Our starting design is a nanobody of 120 residues, modelled with all three CDR loops against a helical surface of a Mor transcription activator family protein from Sphingobacteriaceae. Nothing here rests on measurement: every structure and every outcome is a prediction.

The target sequence: MPVSKIKSNIEIINELKSTGALKSLVQCGLFPAKVVYHREIYFYVDAKVEAGEKKSHAVREAAIQFNIDERNIYRILKSFSSKFLYIYE

The starting binder: QVQLQESGGGLVQAGGSLRLSCAASGSISSIIYMGWYRQAPGKQRELVAHSTNFAPPNYADSVKGRFTISRDNAKNTVYLQMNSLKPEDTAVYYCNAIVINRGYTARNYWGQGTQVTVSS

Folding the sequences together gives this model.
């Protein structure tokens, strides 16, 4: 019987991290190394917003801290927050 | 729960050096940001130096070339080496960190502060 779940990309990445598979997939070339870097940017912004900062301000701070433009940060946030139906067999 | 513990503050003469430490403990999966802020009496808290895992450290203009931030990831500890100290560096220094806990929730934490006093 297939099992299905709605999960965000950040949830999937965290699952891979918790088992050690994320490191392995990056090292063997199946995942781009930037996934690890982008995960940290996602969490940086998330923690700032959780602490009460306005999202636009947190993104501007992240752009400085990670030396990446704000538009790319918004793309990272959208990508990692996106939810998909996953079917497991 | 994550706690930050600062140490290394004190009284020093102008031209002297101090090394501040901040150790993070508790439910830690990884630390993605650590920084040092300072607040002098009657002034707003200001950024001194900060570090992430994937970019060079950043420093306030007033401390560039004199202060160096570094990390020991095995000890979950950040350091601030403060050289050529000036009376203007007198402040309470606060450690700030963004920590991903073992439940993969990221939170912002502050230490209690450590006093640095630079006499002329």

Residues are numbered sequentially along each chain, without an antibody numbering scheme. In the binder's CDR1, Ile32 lies against target Glu40, Phe43 and Tyr44, and Tyr33 against target Tyr44 and Gln65. In CDR2, His50 and Asn53 hydrogen-bond to target Gln65 and Glu40 respectively, Thr52 and Ala55 meet target Phe66, and Phe54 covers target Val36, Tyr37 and Glu40.

In CDR3, Ile98 rests on target Tyr44, Ala47 and Lys48, while Ile100 and Ala106 touch target Phe43. Binder Tyr104 reaches target Asn14, Lys17 and Ser18, and binder Arg107 forms a salt bridge with target Glu50. Each variant is built on the best design so far, which we call the template.

Where does the Y33H, F54L, A106R variant land relative to the template?

Result: Far below it, by prediction. The binder has no reliably modelled position, so we cannot inspect its new contacts. It gives up aromatic rings that met target Tyr44 and Tyr37, and puts a long, charged side chain where alanine met target Phe43. Any of these could be responsible.

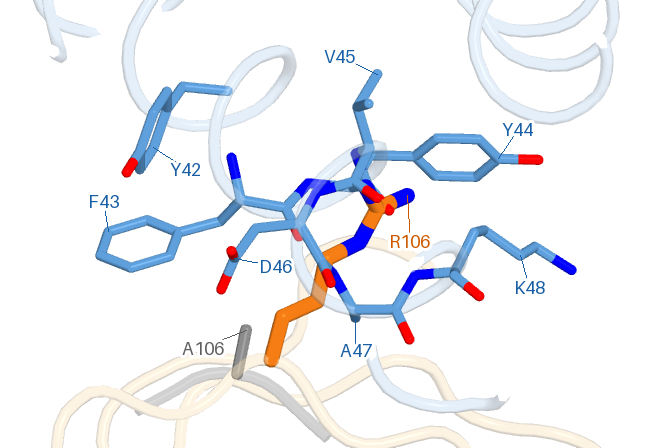
A106R overlaid on the earlier pose, with the old side chain gray, the new one orange, and target residues including Phe43 and Ala47 blue. Each close-up shows one of several predicted models, with close polar atoms joined by dashes; some don't hold up in repeat predictions, and the text doesn't count them.

Does the T52N, I98V, I100R variant enhance binding to the target?

Result: No, it sharply reduces predicted binding, and no dependable arrangement emerges. In the template, these positions touch target Phe66, Tyr44 and Phe43 respectively. Shortening one isoleucine and replacing another with a charge may weaken the hydrophobic cover over those rings, but the changes cannot be separated.

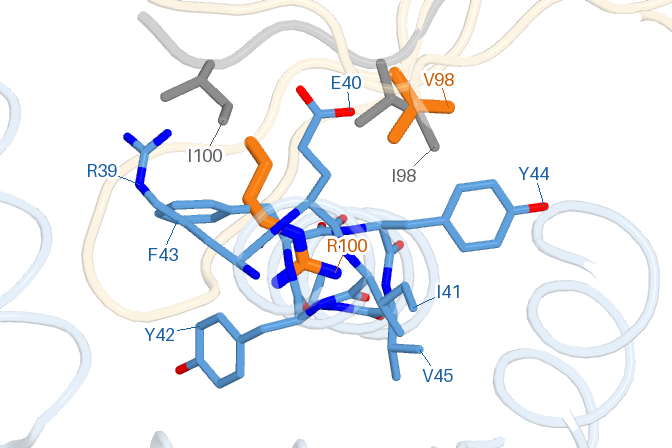
I98V and I100R overlaid on the earlier pose, near target Phe43 and Tyr44.

How does the Y33L, T52K, A55T variant compare with the template in affinity?

Result: It is predicted to fall far short, and its placement is uncertain. The binder loses a ring beside target Tyr44 and Gln65, while both small residues at target Phe66 grow, one gaining a charge. That plausibly suits an aromatic patch poorly.

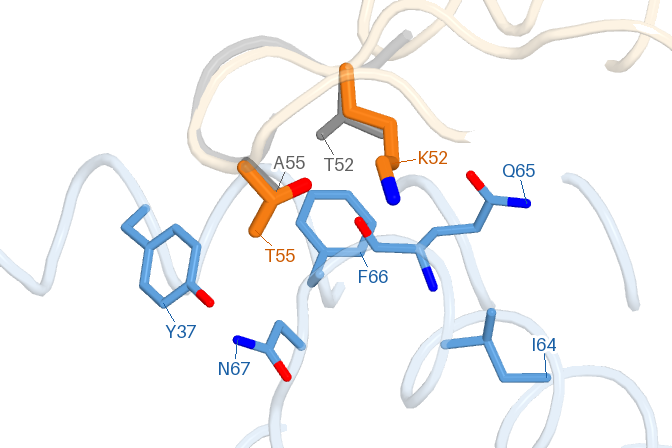
T52K and A55T overlaid on the earlier pose, near target Tyr37, Gln65 and Phe66.

Where does the N108V variant land relative to the template?

Result: Above it in predicted binding. Binder Asn108 only grazes target Ala47, Lys48 and Ala51, whereas valine settles against them. Alanine methyl groups and the hydrocarbon stem of lysine offer a nonpolar surface, which probably suits valine better than an amide. N108V is carried forward.

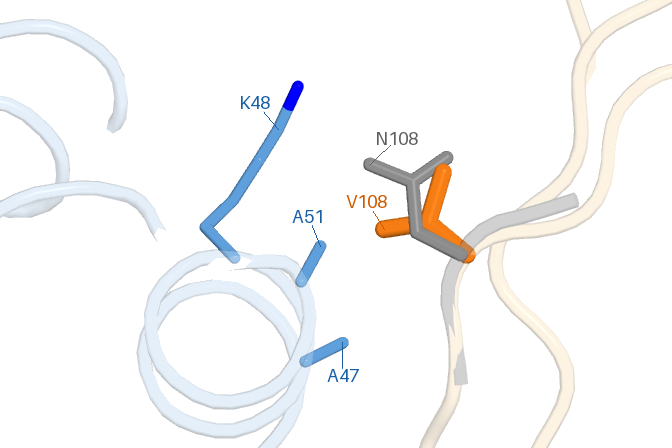
N108V beside target Ala47, Lys48 and Ala51.

Does the A106W variant enhance binding?

Result: No, computed binding drops steeply. Binder Ala106 sits directly against target Phe43, and with tryptophan there the complex cannot be modelled with confidence. The likely explanation is a lack of room, which would also fit the earlier variant with arginine here.

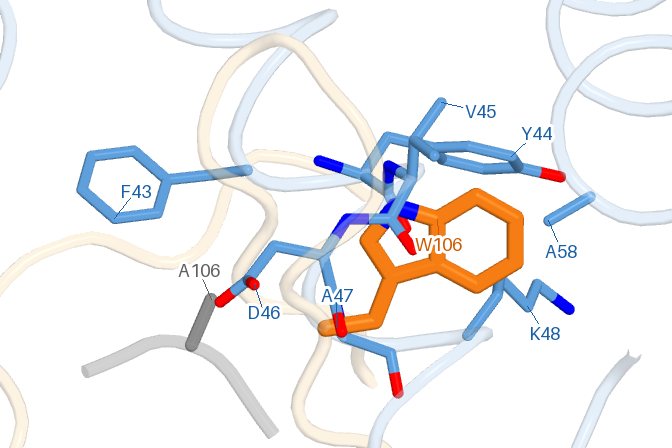
A106W overlaid on the earlier pose, near target Phe43, Asp46 and Ala47.

How does the affinity of the S29D, T52Y, A55P variant compare with the template's?

Result: The variant is predicted to outperform it. In the current template, Ser29 and Ala55 have no lasting contact, and Thr52 just brushes target Gln65. Now binder Asp29 forms salt bridges with target Lys17 and Arg39, binder Tyr52 spreads over target Tyr44, Gln65 and Phe66, and binder Pro55 meets that same phenylalanine. Charge pairing and broader packing seem to outweigh binder His50 slipping away from target Gln65. All three changes join the template.

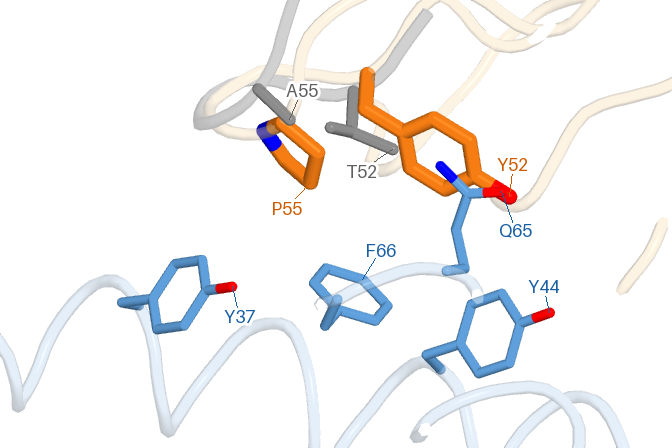
T52Y and A55P with target Tyr37, Tyr44, Gln65 and Phe66.

Where does the Y104F variant land?

Result: On par with the template, by prediction. Either ring lies against target Asn14 and Ser18, suggesting that the hydroxyl adds little in this setting. The template keeps tyrosine.

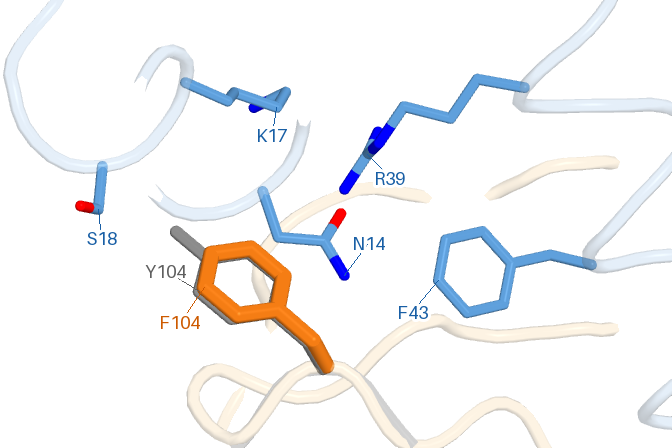
Y104F near target Asn14, Lys17 and Ser18.

Does the P56M variant strengthen binding?

Result: No, it reduces predicted binding. Neither residue at this CDR2 position keeps contact with the target, so the contacts do not explain the loss. Proline restricts the backbone and may help hold the loop in shape.

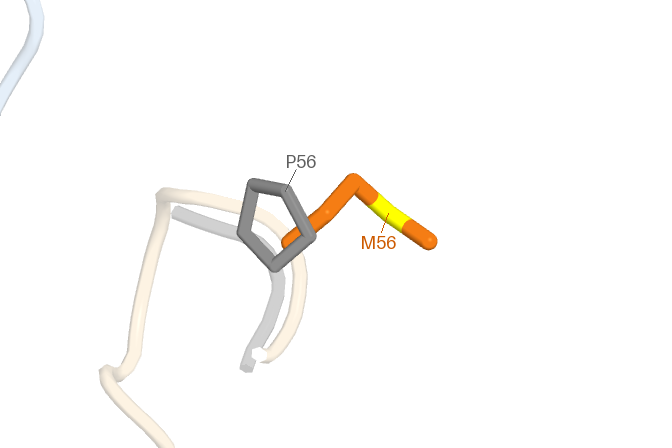
P56M, with no target residue close enough to be drawn.

How does the Y33R, Y52R, R107S variant compare in affinity?

Result: It is expected to fall far short of the template, and no trustworthy placement is found. Arginines replace both binder tyrosines around target Tyr44, while serine cannot keep the salt bridge to target Glu50. Lost aromatic packing and lost charge pairing may both contribute.

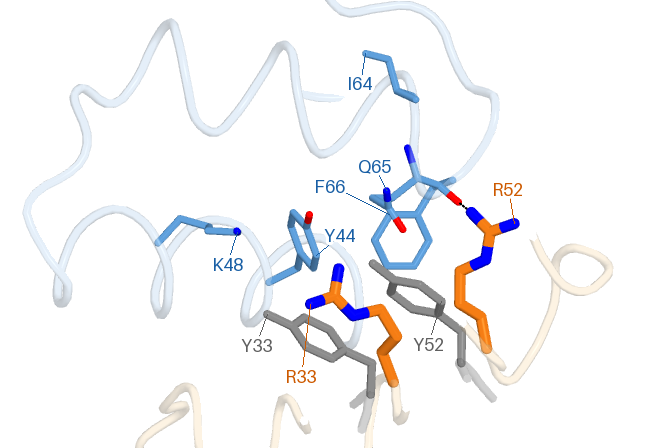
Y52R and Y33R near target Tyr44, Lys48, Gln65 and Phe66.

Where does the D29W, I100S, Y104T variant land relative to the template?

Result: Below it in predicted binding. Binder Trp29 touches target Asn14, Lys17 and Ser18 but forfeits the salt bridges. Binder Ser100 stays at target Phe43 and hydrogen-bonds to target Arg39, while binder Thr104 shifts to target Ile10 and Glu11.

Other hydrogen bonds appear with target Asn14 and Arg39, but binder Ile98 and Arg107 lose packing against target Lys48 and Glu50. The new polar contacts apparently do not repay what is lost.

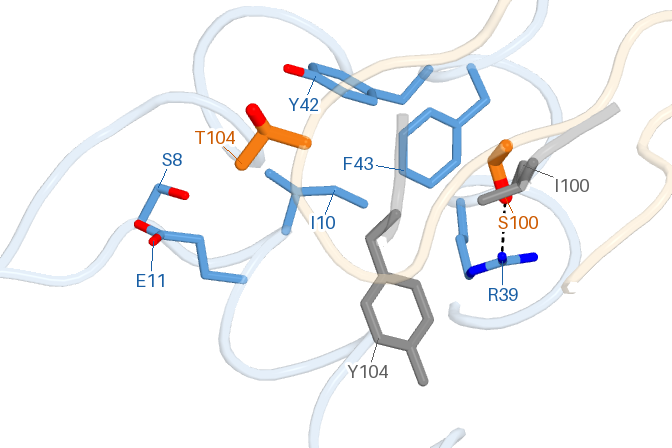
Y104T and I100S near target Ile10, Glu11, Arg39 and Phe43, with the old binder overlaid on the new pose.

Does the S30N variant enhance binding?

Result: No, predicted binding is essentially unaltered. Binder Ser30 skims target Arg39, whereas asparagine hydrogen-bonds to target Glu40. Such a bond may gain little because both partners must give up bonds to water. Serine stays.

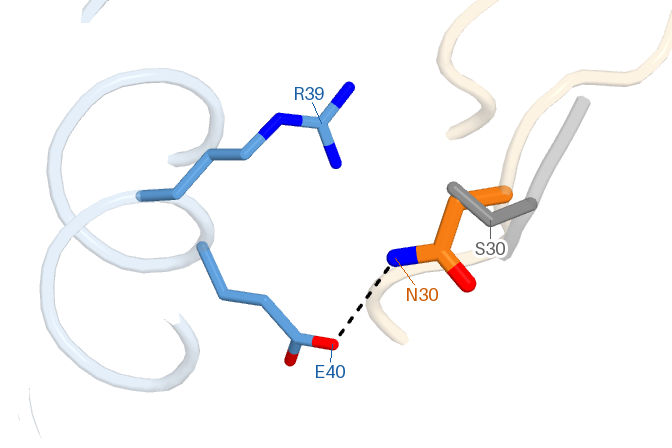
S30N beside target Arg39 and Glu40.

How does the D29S variant compare with the template in affinity?

Result: It falls short in the prediction. Restoring serine removes the salt bridges to target Lys17 and Arg39 and supplies no stable contact in return. This isolates one of the three changes adopted together, and suggests that binder Asp29 helps in its own right.

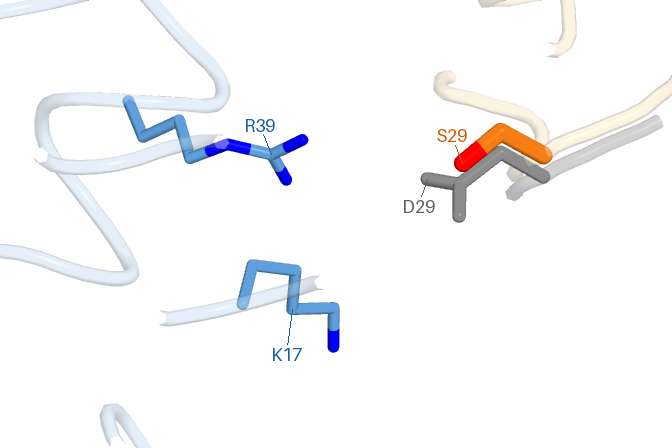
D29S beside target Lys17 and Arg39.

Where does the I32L, F54N, Y104L variant land?

Result: Far below the template, by prediction, with no well-defined binding position. A small amide replaces the ring covering target Val36, Tyr37 and Glu40. Meanwhile, one leucine alters the branching beside target Phe43 and Tyr44, and the other replaces the ring at target Asn14 and Ser18. Each could spoil the fit.

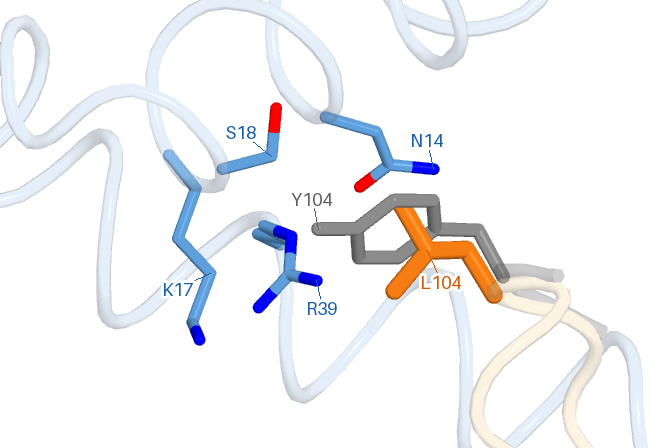
Y104L near target Asn14, Lys17, Ser18 and Arg39.

Does the Y52T, P55F, V108G variant enhance binding?

Result: No, it greatly reduces modelled binding. Binder Thr52 keeps target Gln65 but loses target Tyr44 and Phe66, although binder Phe55 still meets the latter. Binder Gly108 has no side chain to offer target Ala47 and Ala51, and binder Arg107 loses packing against target Glu50. Thinner contact in both CDR2 and CDR3 is the probable cost.

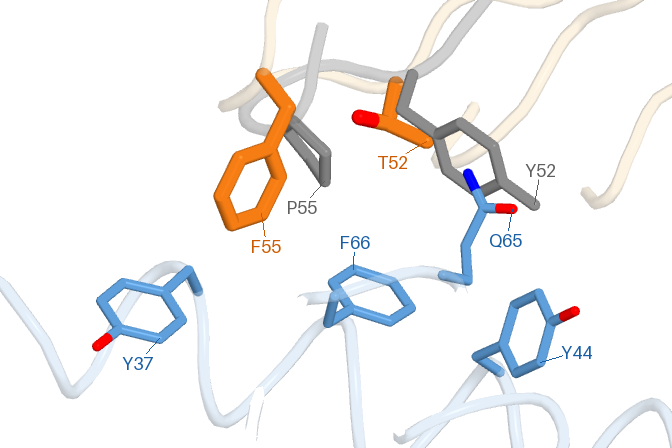
Y52T and P55F with target Tyr37, Tyr44, Gln65 and Phe66.

How does the I32F variant compare in affinity?

Result: It is predicted to fall far short of the template, and the binder has no convincing placement. Isoleucine fits against target Phe43 and Tyr44, where a larger, rigid ring probably cannot be accommodated. An aromatic neighbourhood does not always have room for another ring.

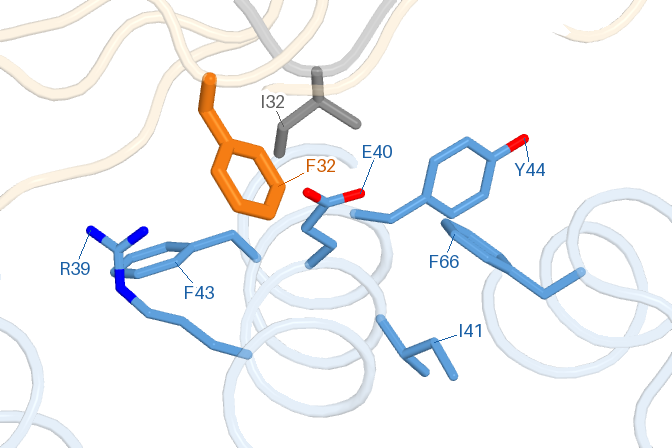
I32F near target Glu40, Phe43 and Tyr44.

Where does the I32V, V99I, I100V variant land relative to the template?

Result: Above it in predicted binding. Binder Val32 keeps target Tyr44 but releases target Phe43, which binder Val100 still touches. Binder position 99 has no persistent contact before or after. Elsewhere, binder Asp29 gains a backbone hydrogen bond with target Lys17, and binder Tyr104 leaves target Ser18. Smaller side chains may let the loops settle better, though no single change can take the credit. All three are carried forward.

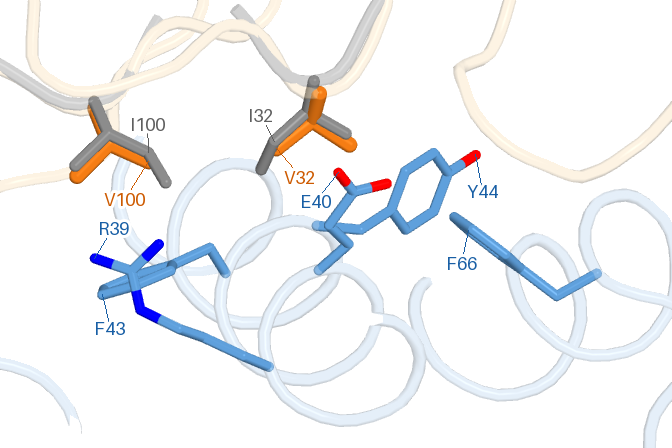
I32V and I100V near target Arg39, Phe43 and Tyr44.

Does the Y52W, F54M, Y104L variant enhance binding?

Result: No, predicted binding is much weaker. Binder Trp52 keeps tyrosine's neighbours but lacks its hydrogen bond to target Gln65. Binder Met54 retains target Tyr37 while losing target Val36 and Glu40. Binder Leu104 touches target Asn14 without the bond that tyrosine makes to its backbone in this template. Hydrophobic bulk alone seems a poor substitute for matching shape and hydrogen bonds.

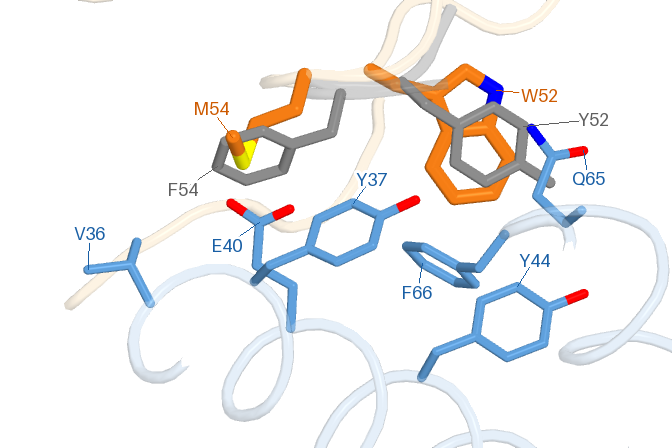
Y52W and F54M with target Val36, Tyr37, Glu40, Tyr44, Gln65 and Phe66.

How does the Y33F, F54W, Y104Q variant compare with the template in affinity?

Result: It is computed to fall short. Binder Phe33 still meets target Tyr44. Binder Trp54 leaves target Val36, lies against target Tyr37, Ile41 and Phe66, and hydrogen-bonds to target Glu40. Binder Gln104 trades a bond to the backbone of target Asn14 for one to target Arg39.

The cost may lie elsewhere: binder Asp29 loses its backbone bond with target Lys17 and its salt bridge to target Arg39, and binder Ala106 parts from target Ala47.

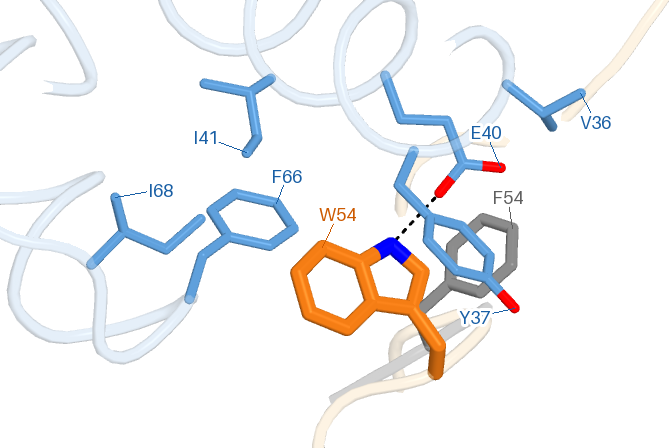
F54W near target Val36, Tyr37, Glu40, Ile41 and Phe66.

The best design overall therefore carries S29D, I32V, T52Y, A55P, V99I, I100V and N108V. Its interface is modelled with confidence, and it is predicted to bind far better than the starting design.

Its sequence: QVQLQESGGGLVQAGGSLRLSCAASGSIDSIVYMGWYRQAPGKQRELVAHSYNFPPPNYADSVKGRFTISRDNAKNTVYLQMNSLKPEDTAVYYCNAIIVNRGYTARVYWGQGTQVTVSS

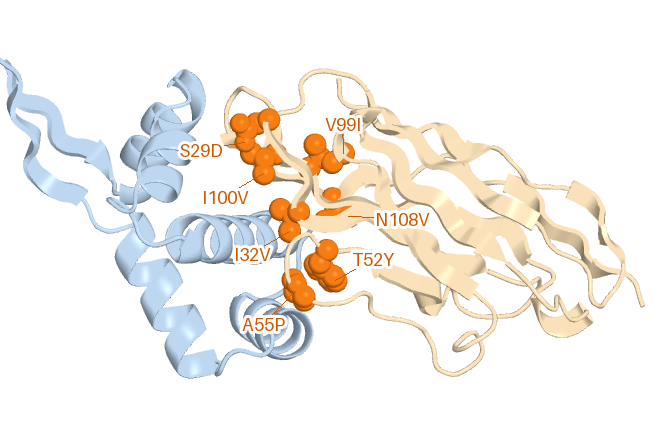
The whole final complex, with the target pale blue, the binder pale orange, and side chains that differ from the start as orange spheres.

So what does this target want from a binder? At the centre, the predictions favor compact nonpolar side chains: binder Val32, Ile98, Val100 and Ala106 around target Phe43 and Tyr44, with binder Val108 extending the cover to target Ala47 and Ala51.

Alongside them, they favor binder Tyr33, Tyr52 and Phe54, plus Pro55, over the surface formed by target Tyr37, Tyr44 and Phe66, although these positions change only in combination. Binder Asn53 hydrogen-bonds to target Glu40, and binder Tyr52 and Asn58 to target Gln65. The predictions also favor an acidic side chain at binder position 29, facing target Lys17 and Arg39, and appear to prefer a ring at binder position 104, beside target Asn14.

They argue against bulky residues at binder positions 32 and 106, and against exchanging binder Pro56 for methionine even though it makes no steady contact. Variants that put positive charges on the aromatic patch or strip away the rings covering it fare badly too. An added hydrogen bond does not ensure a predicted gain, especially when existing packing or salt bridges are lost along the way.